Antibody recognition of a Pseudomonas SH3 domain-containing protein

The target was the variant SH3 domain-containing protein from Pseudomonas.

Target sequence: MKYVVIKSHRSEYPQPICFAKGALLTVGQRFEGHDGWQDWYLCSCQAQTPGWVPAQIIEALGVGQGRAREPYNAHELDVDPGQLIETLRALNGWYWCRRLSNGELGWLPGEVLHLQG

Starting antibody Fv, numbered sequentially along each chain: VH: DVQLQESGPSLVKPSQTLSLTCSVTGDSIEFKTWSWIRKFPGNRLEYMGFVSYKGPTLYNPSLKSRISITRDTSKNQYYLDLNSVTTEDTATYYCANKGLQYWGQGTLVTVSA VL: DIVLTQSPATLSVTPGNSVSLSCRASQSVGKLLHWYQQKSHESPRLLIKYANELVSGIPSRFSGSGSGTDFTLSINSVETEDFGMYFCQQNSGFTPTFGGGTKLEIK

This is the structural model for those sequences.
Amino acid sequence: MKYVVIKSHRSEYPQPICFAKGALLTVGQRFEGHDGWQDWYLCSCQAQTPGWVPAQIIEALGVGQGRAREPYNAHELDVDPGQLIETLRALNGWYWCRRLSNGELGWLPGEVLHLQG
Amino acid sequence: DVQLQESGPSLVKPSQTLSLTCSVTGDSIEFKTWSWIRKFPGNRLEYMGFVSYKGPTLYNPSLKSRISITRDTSKNQYYLDLNSVTTEDTATYYCANKGLQYWGQGTLVTVSA
Amino acid sequence: DIVLTQSPATLSVTPGNSVSLSCRASQSVGKLLHWYQQKSHESPRLLIKYANELVSGIPSRFSGSGSGTDFTLSINSVETEDFGMYFCQQNSGFTPTFGGGTKLEIK
């Protein structure tokens, strides 16, 4: 599906959490909010800054512990209004996207995107 | 450049709620994460918590039952409420961005009868 | 929580001499260790990020080293404006934490 950006977005995470399938995770607090942020957990993996991980990625192994069901990269795109975006996956109100102008991949919140008609 | 400025009372009585405001200029708070930190007498720093995009929070467990961090994007401000204060909450309070690179000037809050 | 232990608590130095400040973490933080300076009546100032990356605008006499649990902030040829408190801070754990600080003072 192709989208146009309608609001700017900037990443706050210079080194976003990233891991391969099967990585061991320490699973922290569940996201306590609404508007599609449900089903995210604050996780750590190795010596990386903790980041939000979709529950779908986490296989529970016990209290506070999990394993990655698949590879995950929390990188977010930096975008401005008018940029063209192709969405590749949707999880919990966020889209894994490709910027059409340069092929860069990353997450964007759904509210900054508008479906092209 | 982003600038942060704390405001609120300098004196709070025990058992009351300490309430502070951080005013942010030079950037919108809407899509970013914003922190509160405090420094006690004796130079100990404590990370208190953050409020992030669409309002989710993280609180230091030592403060969890007493702390609330909220925001108002229409005023470009975010807030600290700390309930049931004691003299041990006397500190200089700072607001800061997520990366702890941009800090406000700090505001001393004294908790005293 | 990850405890950061800074040593020494106080370091007296004559301007022009060099010093090293230590920060030890209770568990590995990788390179997620940052250094701050705080002078009296000022907010903390970020000096070094990610153990060894000098922040833009910070004098080159400051440098950082280390990884895992042991970290060092070095100040080559201390100047009079360098006196004050120095803190390390980690963001590898779920809650960021700070070290107890080292006071750098004139000998």

All structures and changes in binding described here were predicted by computation rather than measured.

Predicted affinity after heavy T33H + light S28F stood far below that of the starting design, the initial baseline. Heavy Thr33 had hydrogen-bonded to target Glu12, partly through backbone, while light Ser28 only grazed target Ala47. The variant had no reliable binding pose. Disturbed bonding to Glu12 was a plausible cause, but the edits were not tested separately.

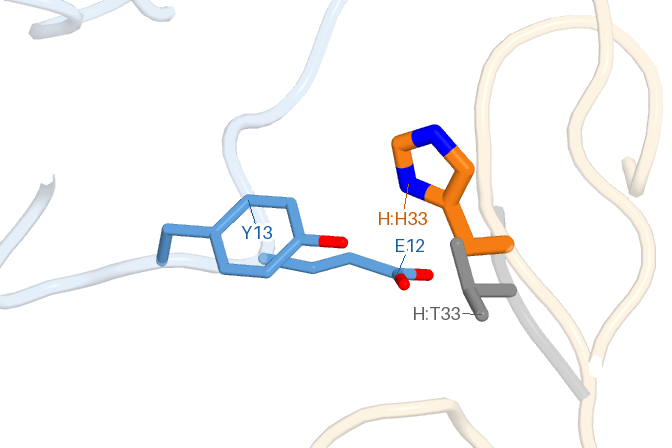
Heavy T33H is shown near target Glu12 and Tyr13, with the old side chain gray, the new one orange and target residues blue. Dashes in these pictures mark polar contacts in a single prediction; only those that persist from model to model count as bonds in the text.

The heavy G99Q + light G93Q variant was predicted to bind much worse. Heavy Gly99 had made no consistent target contact, and light Gly93 only brushed target Pro50. No convincing complex emerged. Either glycine may have provided clearance or a backbone shape that glutamine could not.

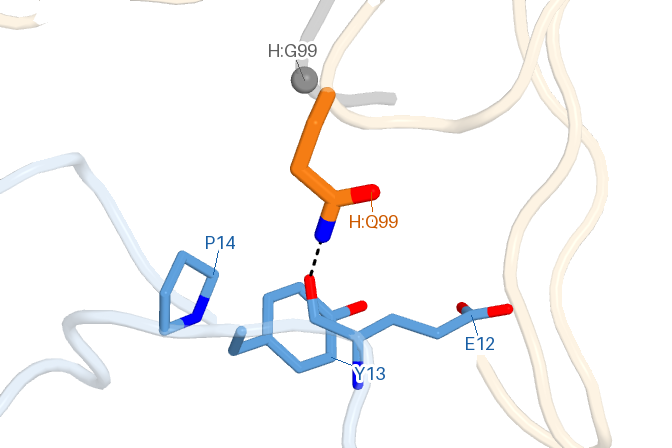
Heavy G99Q is shown with target Glu12, Tyr13 and Pro14.

The binder with light G30I fell far short of the baseline in predicted binding. Gly30, in the first light-chain loop, had just reached target Ala47, and isoleucine left the pose uncertain. A branched side chain may have crowded the site or distorted the loop.

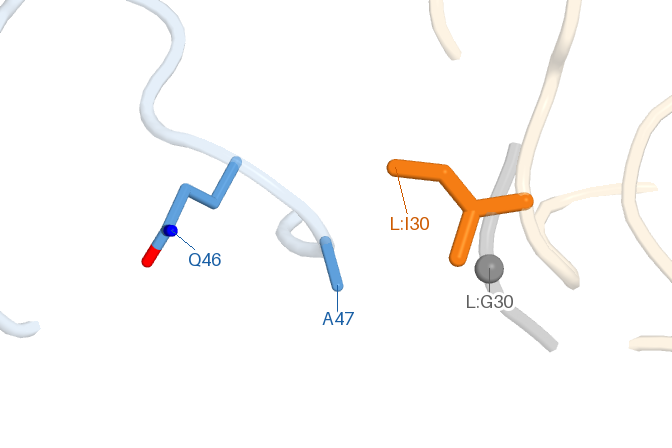
Light G30I is shown beside target Gln46 and Ala47.

Modelled binding after heavy P56M was better than that of the baseline. In the second heavy-chain loop, proline had rested against target Phe31 alone, whereas methionine also reached Trp40 and Trp52. Its flexible, nonpolar chain probably fitted this aromatic cluster more fully. Heavy Lys32 and Lys98 also gained contacts with target Arg10 and Glu12, respectively, although heavy Glu30 approached the like-charged target Glu111. This variant became the baseline.

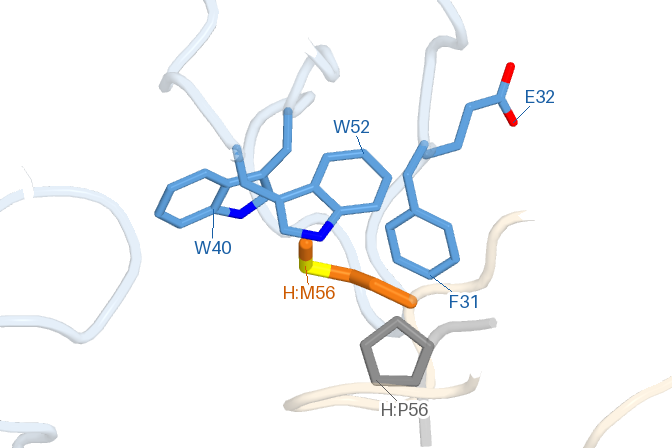
Heavy P56M is shown with target Phe31, Glu32, Trp40 and Trp52.

Light Y50F raised the predicted affinity. Tyrosine, in the second light-chain loop, had lain against target Gln15, while phenylalanine covered Tyr13 and Pro14 as well. Removing the hydroxyl apparently let the ring settle along this stretch. The gain came despite the loss of a salt bridge between heavy Lys54 and target Glu111, and the edit was carried forward.

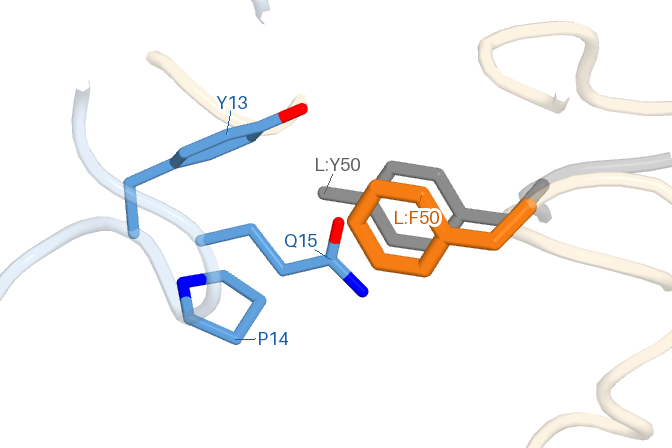
Light Y50F is shown alongside target Tyr13, Pro14 and Gln15.

Light F50W looked about neutral in the predictions. Tryptophan kept the contacts with target Pro14 and Gln15 but lost Tyr13. Its broader aromatic face may have compensated, and the baseline retained phenylalanine.

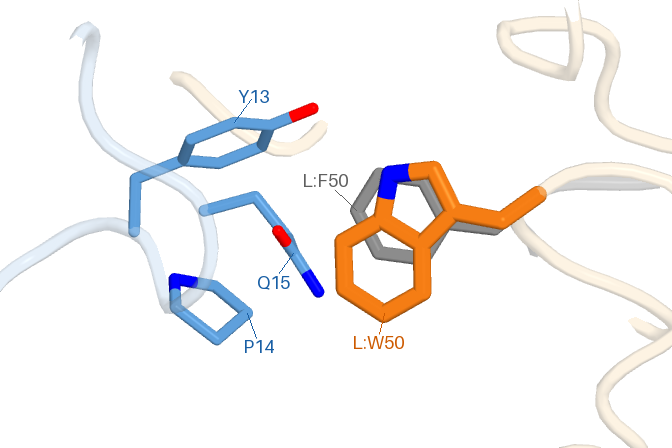
Light F50W is shown with target Tyr13, Pro14 and Gln15.

Computed affinity after light F94L lay far below the baseline. Both residues, in the third light-chain loop, touched target Thr26, Gly28, Leu42, Cys43 and Pro50. Elsewhere, light Phe50 lost target Gln15 and heavy Lys32 lost Arg10, while heavy Tyr53 and Lys54 regained bonds to Glu111. These shifts did not readily explain so large a drop. A flat ring may simply have covered this largely strand-built surface better.

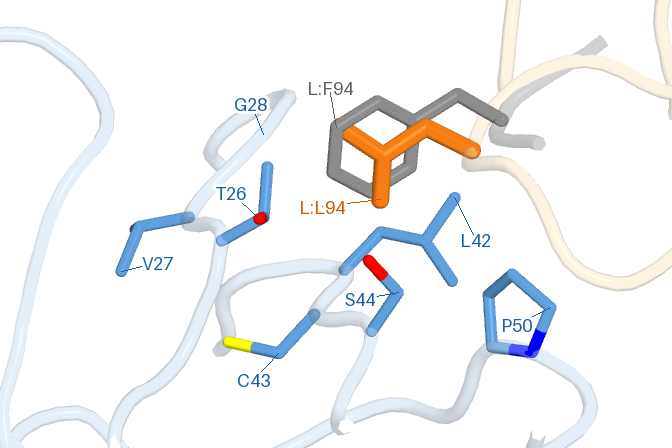
Light F94L is shown against target Thr26, Gly28, Leu42, Cys43 and Pro50.

The heavy G55I variant was expected to bind much more weakly. Isoleucine, like glycine, only skimmed target Phe31. Heavy Tyr53 lost its contact with target Trp37, while light Phe94 gained Val27. Such small changes left the result unexplained, though glycine may have permitted a turn that positioned its neighbors.

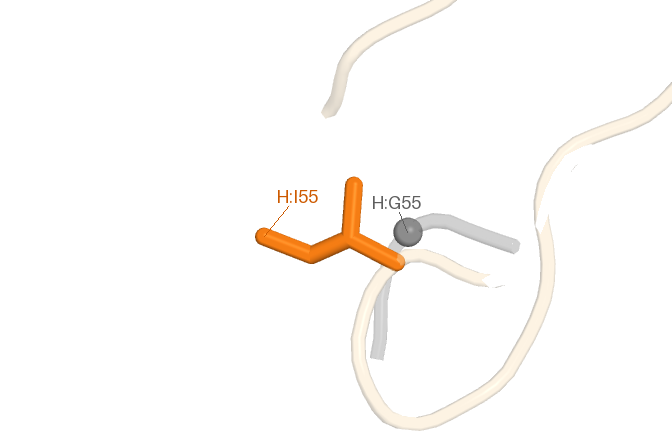
Heavy G55I is shown with no target residue near enough to be drawn.

The binder with heavy K54Y + heavy K98I greatly underperformed the baseline in the model. Lys54 had leaned on target Trp37, and Lys98, in the third heavy-chain loop, on Glu12 and Tyr13. With both positive charges removed, no dependable pose was found, and this variant alone could not show which edit was responsible.

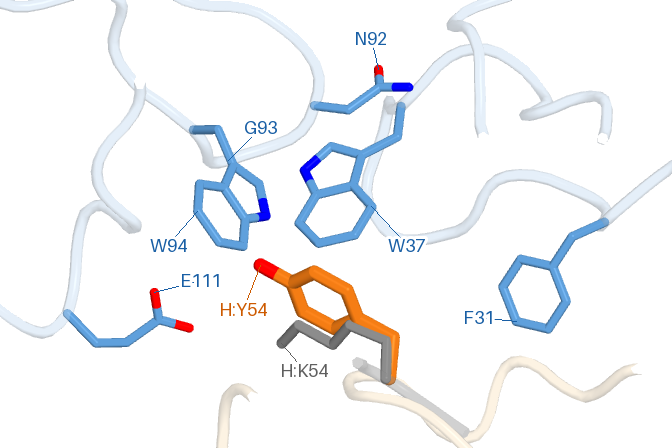
Heavy K54Y, from the variant laid onto the earlier design's pose, is shown near target Phe31, Trp37, Trp94 and Glu111.

Predicted binding after heavy K54A was far poorer than that of the baseline. Lysine had reached target Trp37, but alanine managed only a glancing contact with Phe31, and heavy Tyr53 lost Trp37 too. Since the salt bridge to Glu111 was already absent from the baseline, lost side-chain packing was the likelier cause.

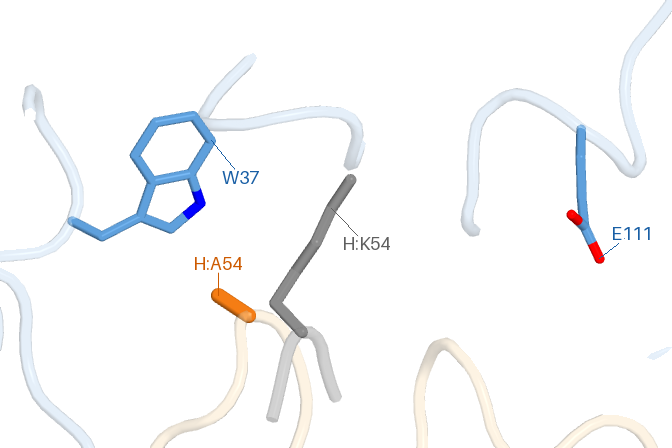
Heavy K54A is shown with target Trp37 and Glu111.

Heavy F50V lowered the computed affinity. Phenylalanine had pressed against target Trp52, whereas the shorter valine made no lasting contact. Heavy Tyr53 and Lys54 bonded to target Glu111 again, and heavy Leu58 met Gln29, but these gains apparently could not replace the aromatic packing.

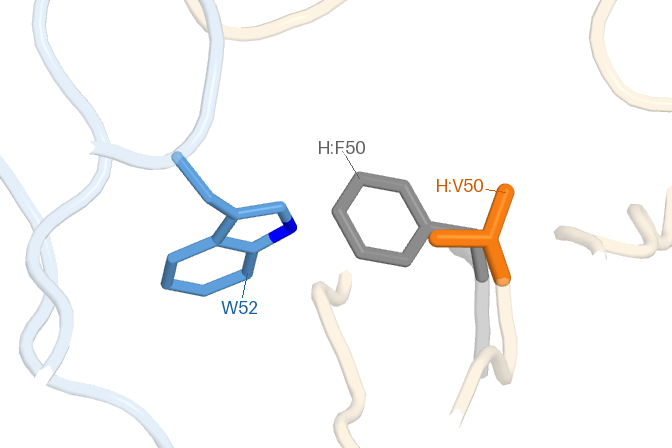
Heavy F50V is shown beside target Trp52.

Heavy K54Y + heavy T57H emerged as a predicted improvement. Where Lys54 had touched only target Trp37, tyrosine nestled among Phe31, Trp37, Trp40 and Trp94 and hydrogen-bonded to Trp94. Position 57 gave up a backbone hydrogen bond to target Gln29, and histidine only grazed Gln29 and Trp52. Heavy Tyr53 moved from Trp37 to Trp40, and light Phe94 regained Ser44. A ring with a polar tip seemed well suited to the tryptophan-rich site, but neither edit was tested alone. Both entered the baseline.

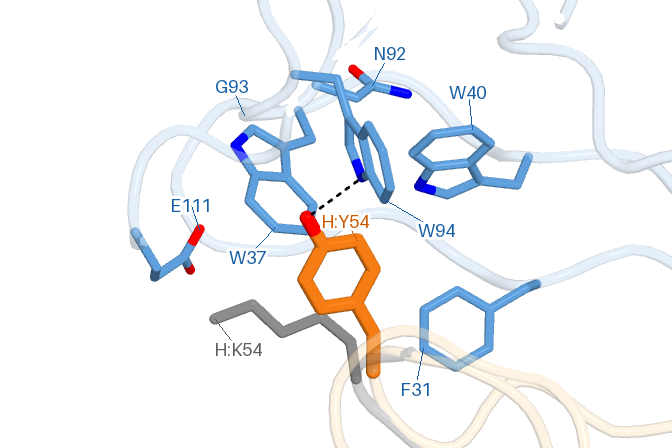
Heavy K54Y is shown among target Phe31, Trp37, Trp40 and Trp94.

Modelled affinity after heavy K98I dropped far below the baseline. Lysine had lain against target Glu12 and Tyr13, and isoleucine yielded no trustworthy pose. A long, positive side chain probably suited the neighboring acid and ring better than a short, branched one. This suggested that K98I was enough to explain the earlier failure of heavy K54Y + heavy K98I.

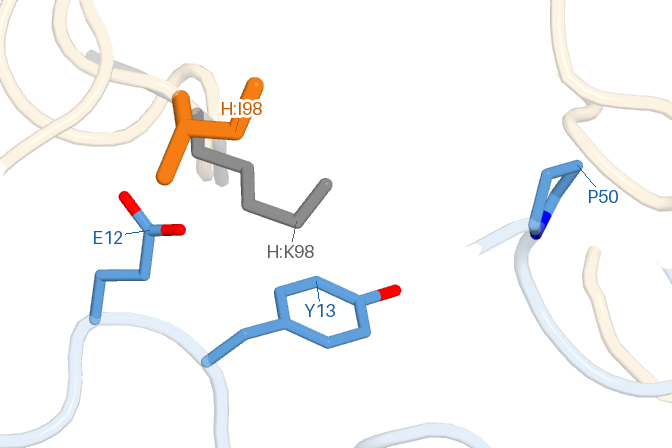
Heavy K98I, laid onto the earlier design's pose, is shown with target Glu12, Tyr13 and Pro50.

The heavy F50Y + light F50Y variant was predicted to bind less well. Heavy position 50 traded packing on target Leu42 and Trp52 for a hydrogen bond to Trp52, while light position 50 kept Pro14 and Gln15 but lost Tyr13. Heavy Tyr54 and His57 gained hydrogen bonds, yet heavy Tyr53 and Leu58 lost packing. The light edit reversed an earlier gain, so the heavy edit's share remained unknown.

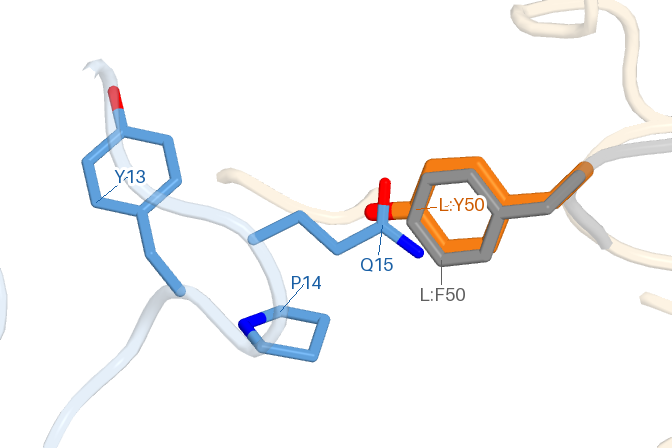
Light F50Y is shown with target Tyr13, Pro14 and Gln15.

The binder with heavy F50L + heavy S52T trailed the baseline by a wide predicted margin. Phe50 had covered target Leu42 and Trp52, and Ser52 lay at the edge of that tryptophan. The variant could not be placed reliably. Loss of the ring, crowding by threonine's extra methyl group, or both could have been responsible.

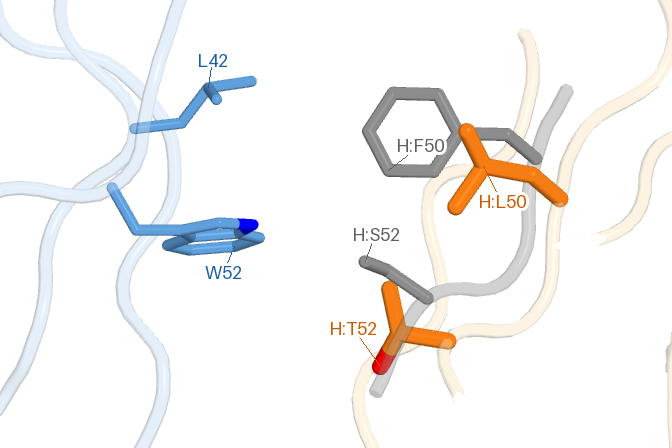
Heavy F50L + heavy S52T is shown near target Leu42 and Trp52.

Computed binding after heavy G99V was weaker than that of the baseline. Valine reached target Tyr13, where glycine had no regular contact, and heavy His57 gained a backbone hydrogen bond to Gln29. However, heavy Phe31 lost target Trp94, and heavy Tyr53 and Tyr54 both lost Trp40. The added bulk may have shifted the binder away from the aromatic cluster.

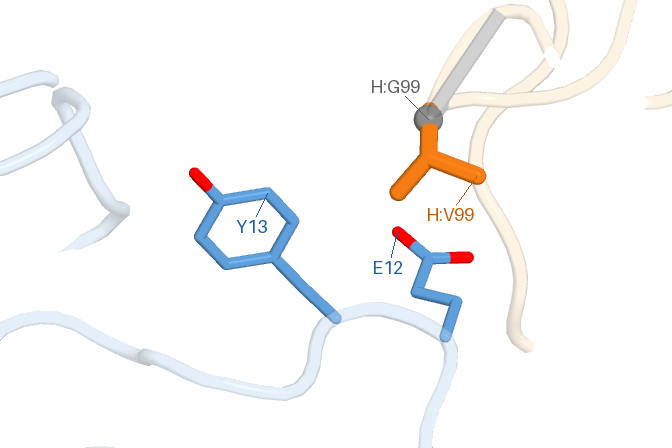
Heavy G99V is shown with target Glu12 and Tyr13.

Light F50N reduced the predicted affinity. Phenylalanine had spanned target Tyr13, Pro14 and Gln15, whereas asparagine scarcely reached Gln15. Heavy Lys98 also lost Tyr13 and heavy Tyr53 lost Trp40, despite new contacts from heavy Phe31 and His57. A small polar amide apparently offered too little surface for this loop.

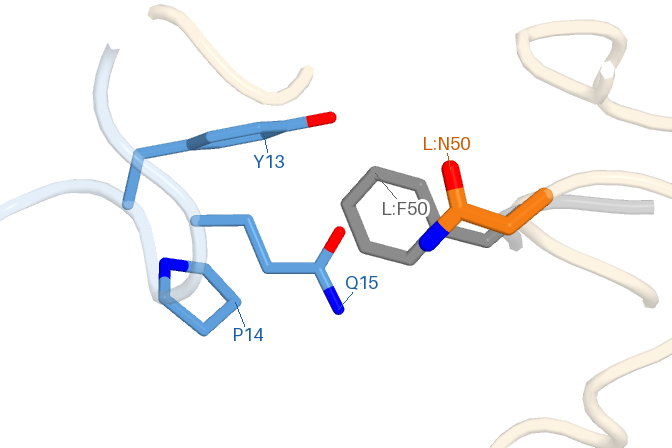
Light F50N is shown near target Tyr13, Pro14 and Gln15.

Heavy F31D appeared to be a large step backward in predicted binding. In the baseline, this phenylalanine of the first heavy-chain loop rested on target Trp94, Pro109 and Glu111. Aspartate left no credible pose, probably because it removed nonpolar packing and placed a negative charge beside Glu111.

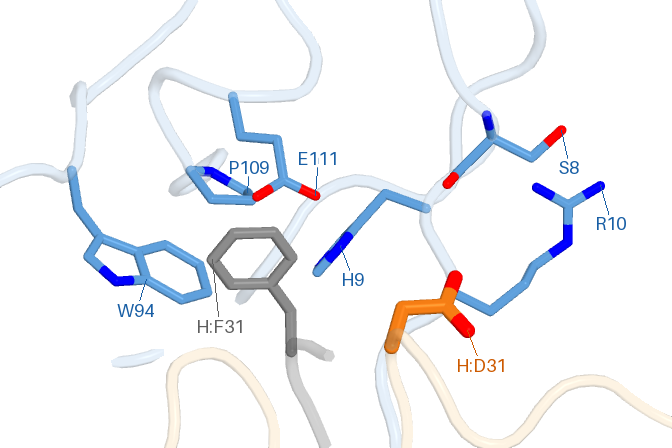
Heavy F31D is shown with target Arg10, Trp94, Pro109 and Glu111.

The best design carried heavy K54Y + heavy P56M + heavy T57H + light Y50F. It was predicted to bind far better than the starting antibody, with a confidently modelled interface.

Final sequence: VH: DVQLQESGPSLVKPSQTLSLTCSVTGDSIEFKTWSWIRKFPGNRLEYMGFVSYYGMHLYNPSLKSRISITRDTSKNQYYLDLNSVTTEDTATYYCANKGLQYWGQGTLVTVSA VL: DIVLTQSPATLSVTPGNSVSLSCRASQSVGKLLHWYQQKSHESPRLLIKFANELVSGIPSRFSGSGSGTDFTLSINSVETEDFGMYFCQQNSGFTPTFGGGTKLEIK

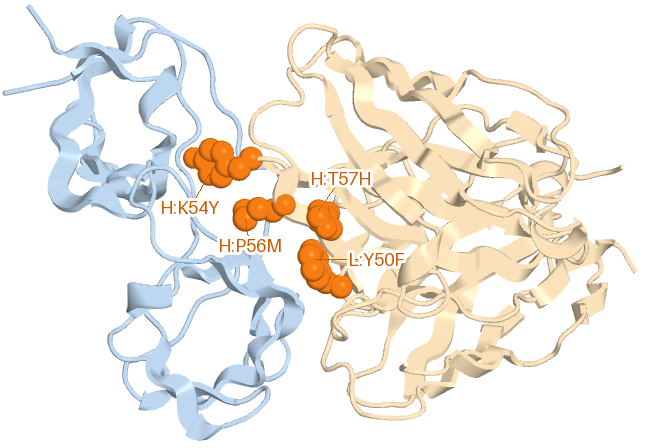
The final complex is shown with the target pale blue, the binder pale orange and the side chains that differ from the start as orange spheres.

Overall, the predictions favored broad packing on the target's aromatic residues. Heavy Met56 and Tyr54, the latter introduced together with His57, engaged the cluster of target Phe31, Trp37, Trp40, Trp52 and Trp94, alongside heavy Tyr53. Phenylalanine was preferred at heavy 31 against target Trp94 and Pro109, at heavy 50 against Leu42 and Trp52, and at light 94 over the surface around Gly28 and Cys43. Light 50 favored phenylalanine or tryptophan along target Pro14 and Gln15. On the polar side, the favored design kept heavy Lys98 beside target Glu12 and Tyr13, heavy Thr33 bonded to Glu12, and light Asn91 bonded to Tyr13 and Thr49.

The predictions disfavored shrinking the interface rings or heavy 54, replacing heavy Lys98 with a branched hydrophobe, and putting an acid at heavy 31. They also disfavored bulk in place of the glycines at heavy 55, heavy 99 and light 30, however little these touched the target. Added hydrogen bonds or salt bridges did not rescue predicted binding when aromatic packing was given up.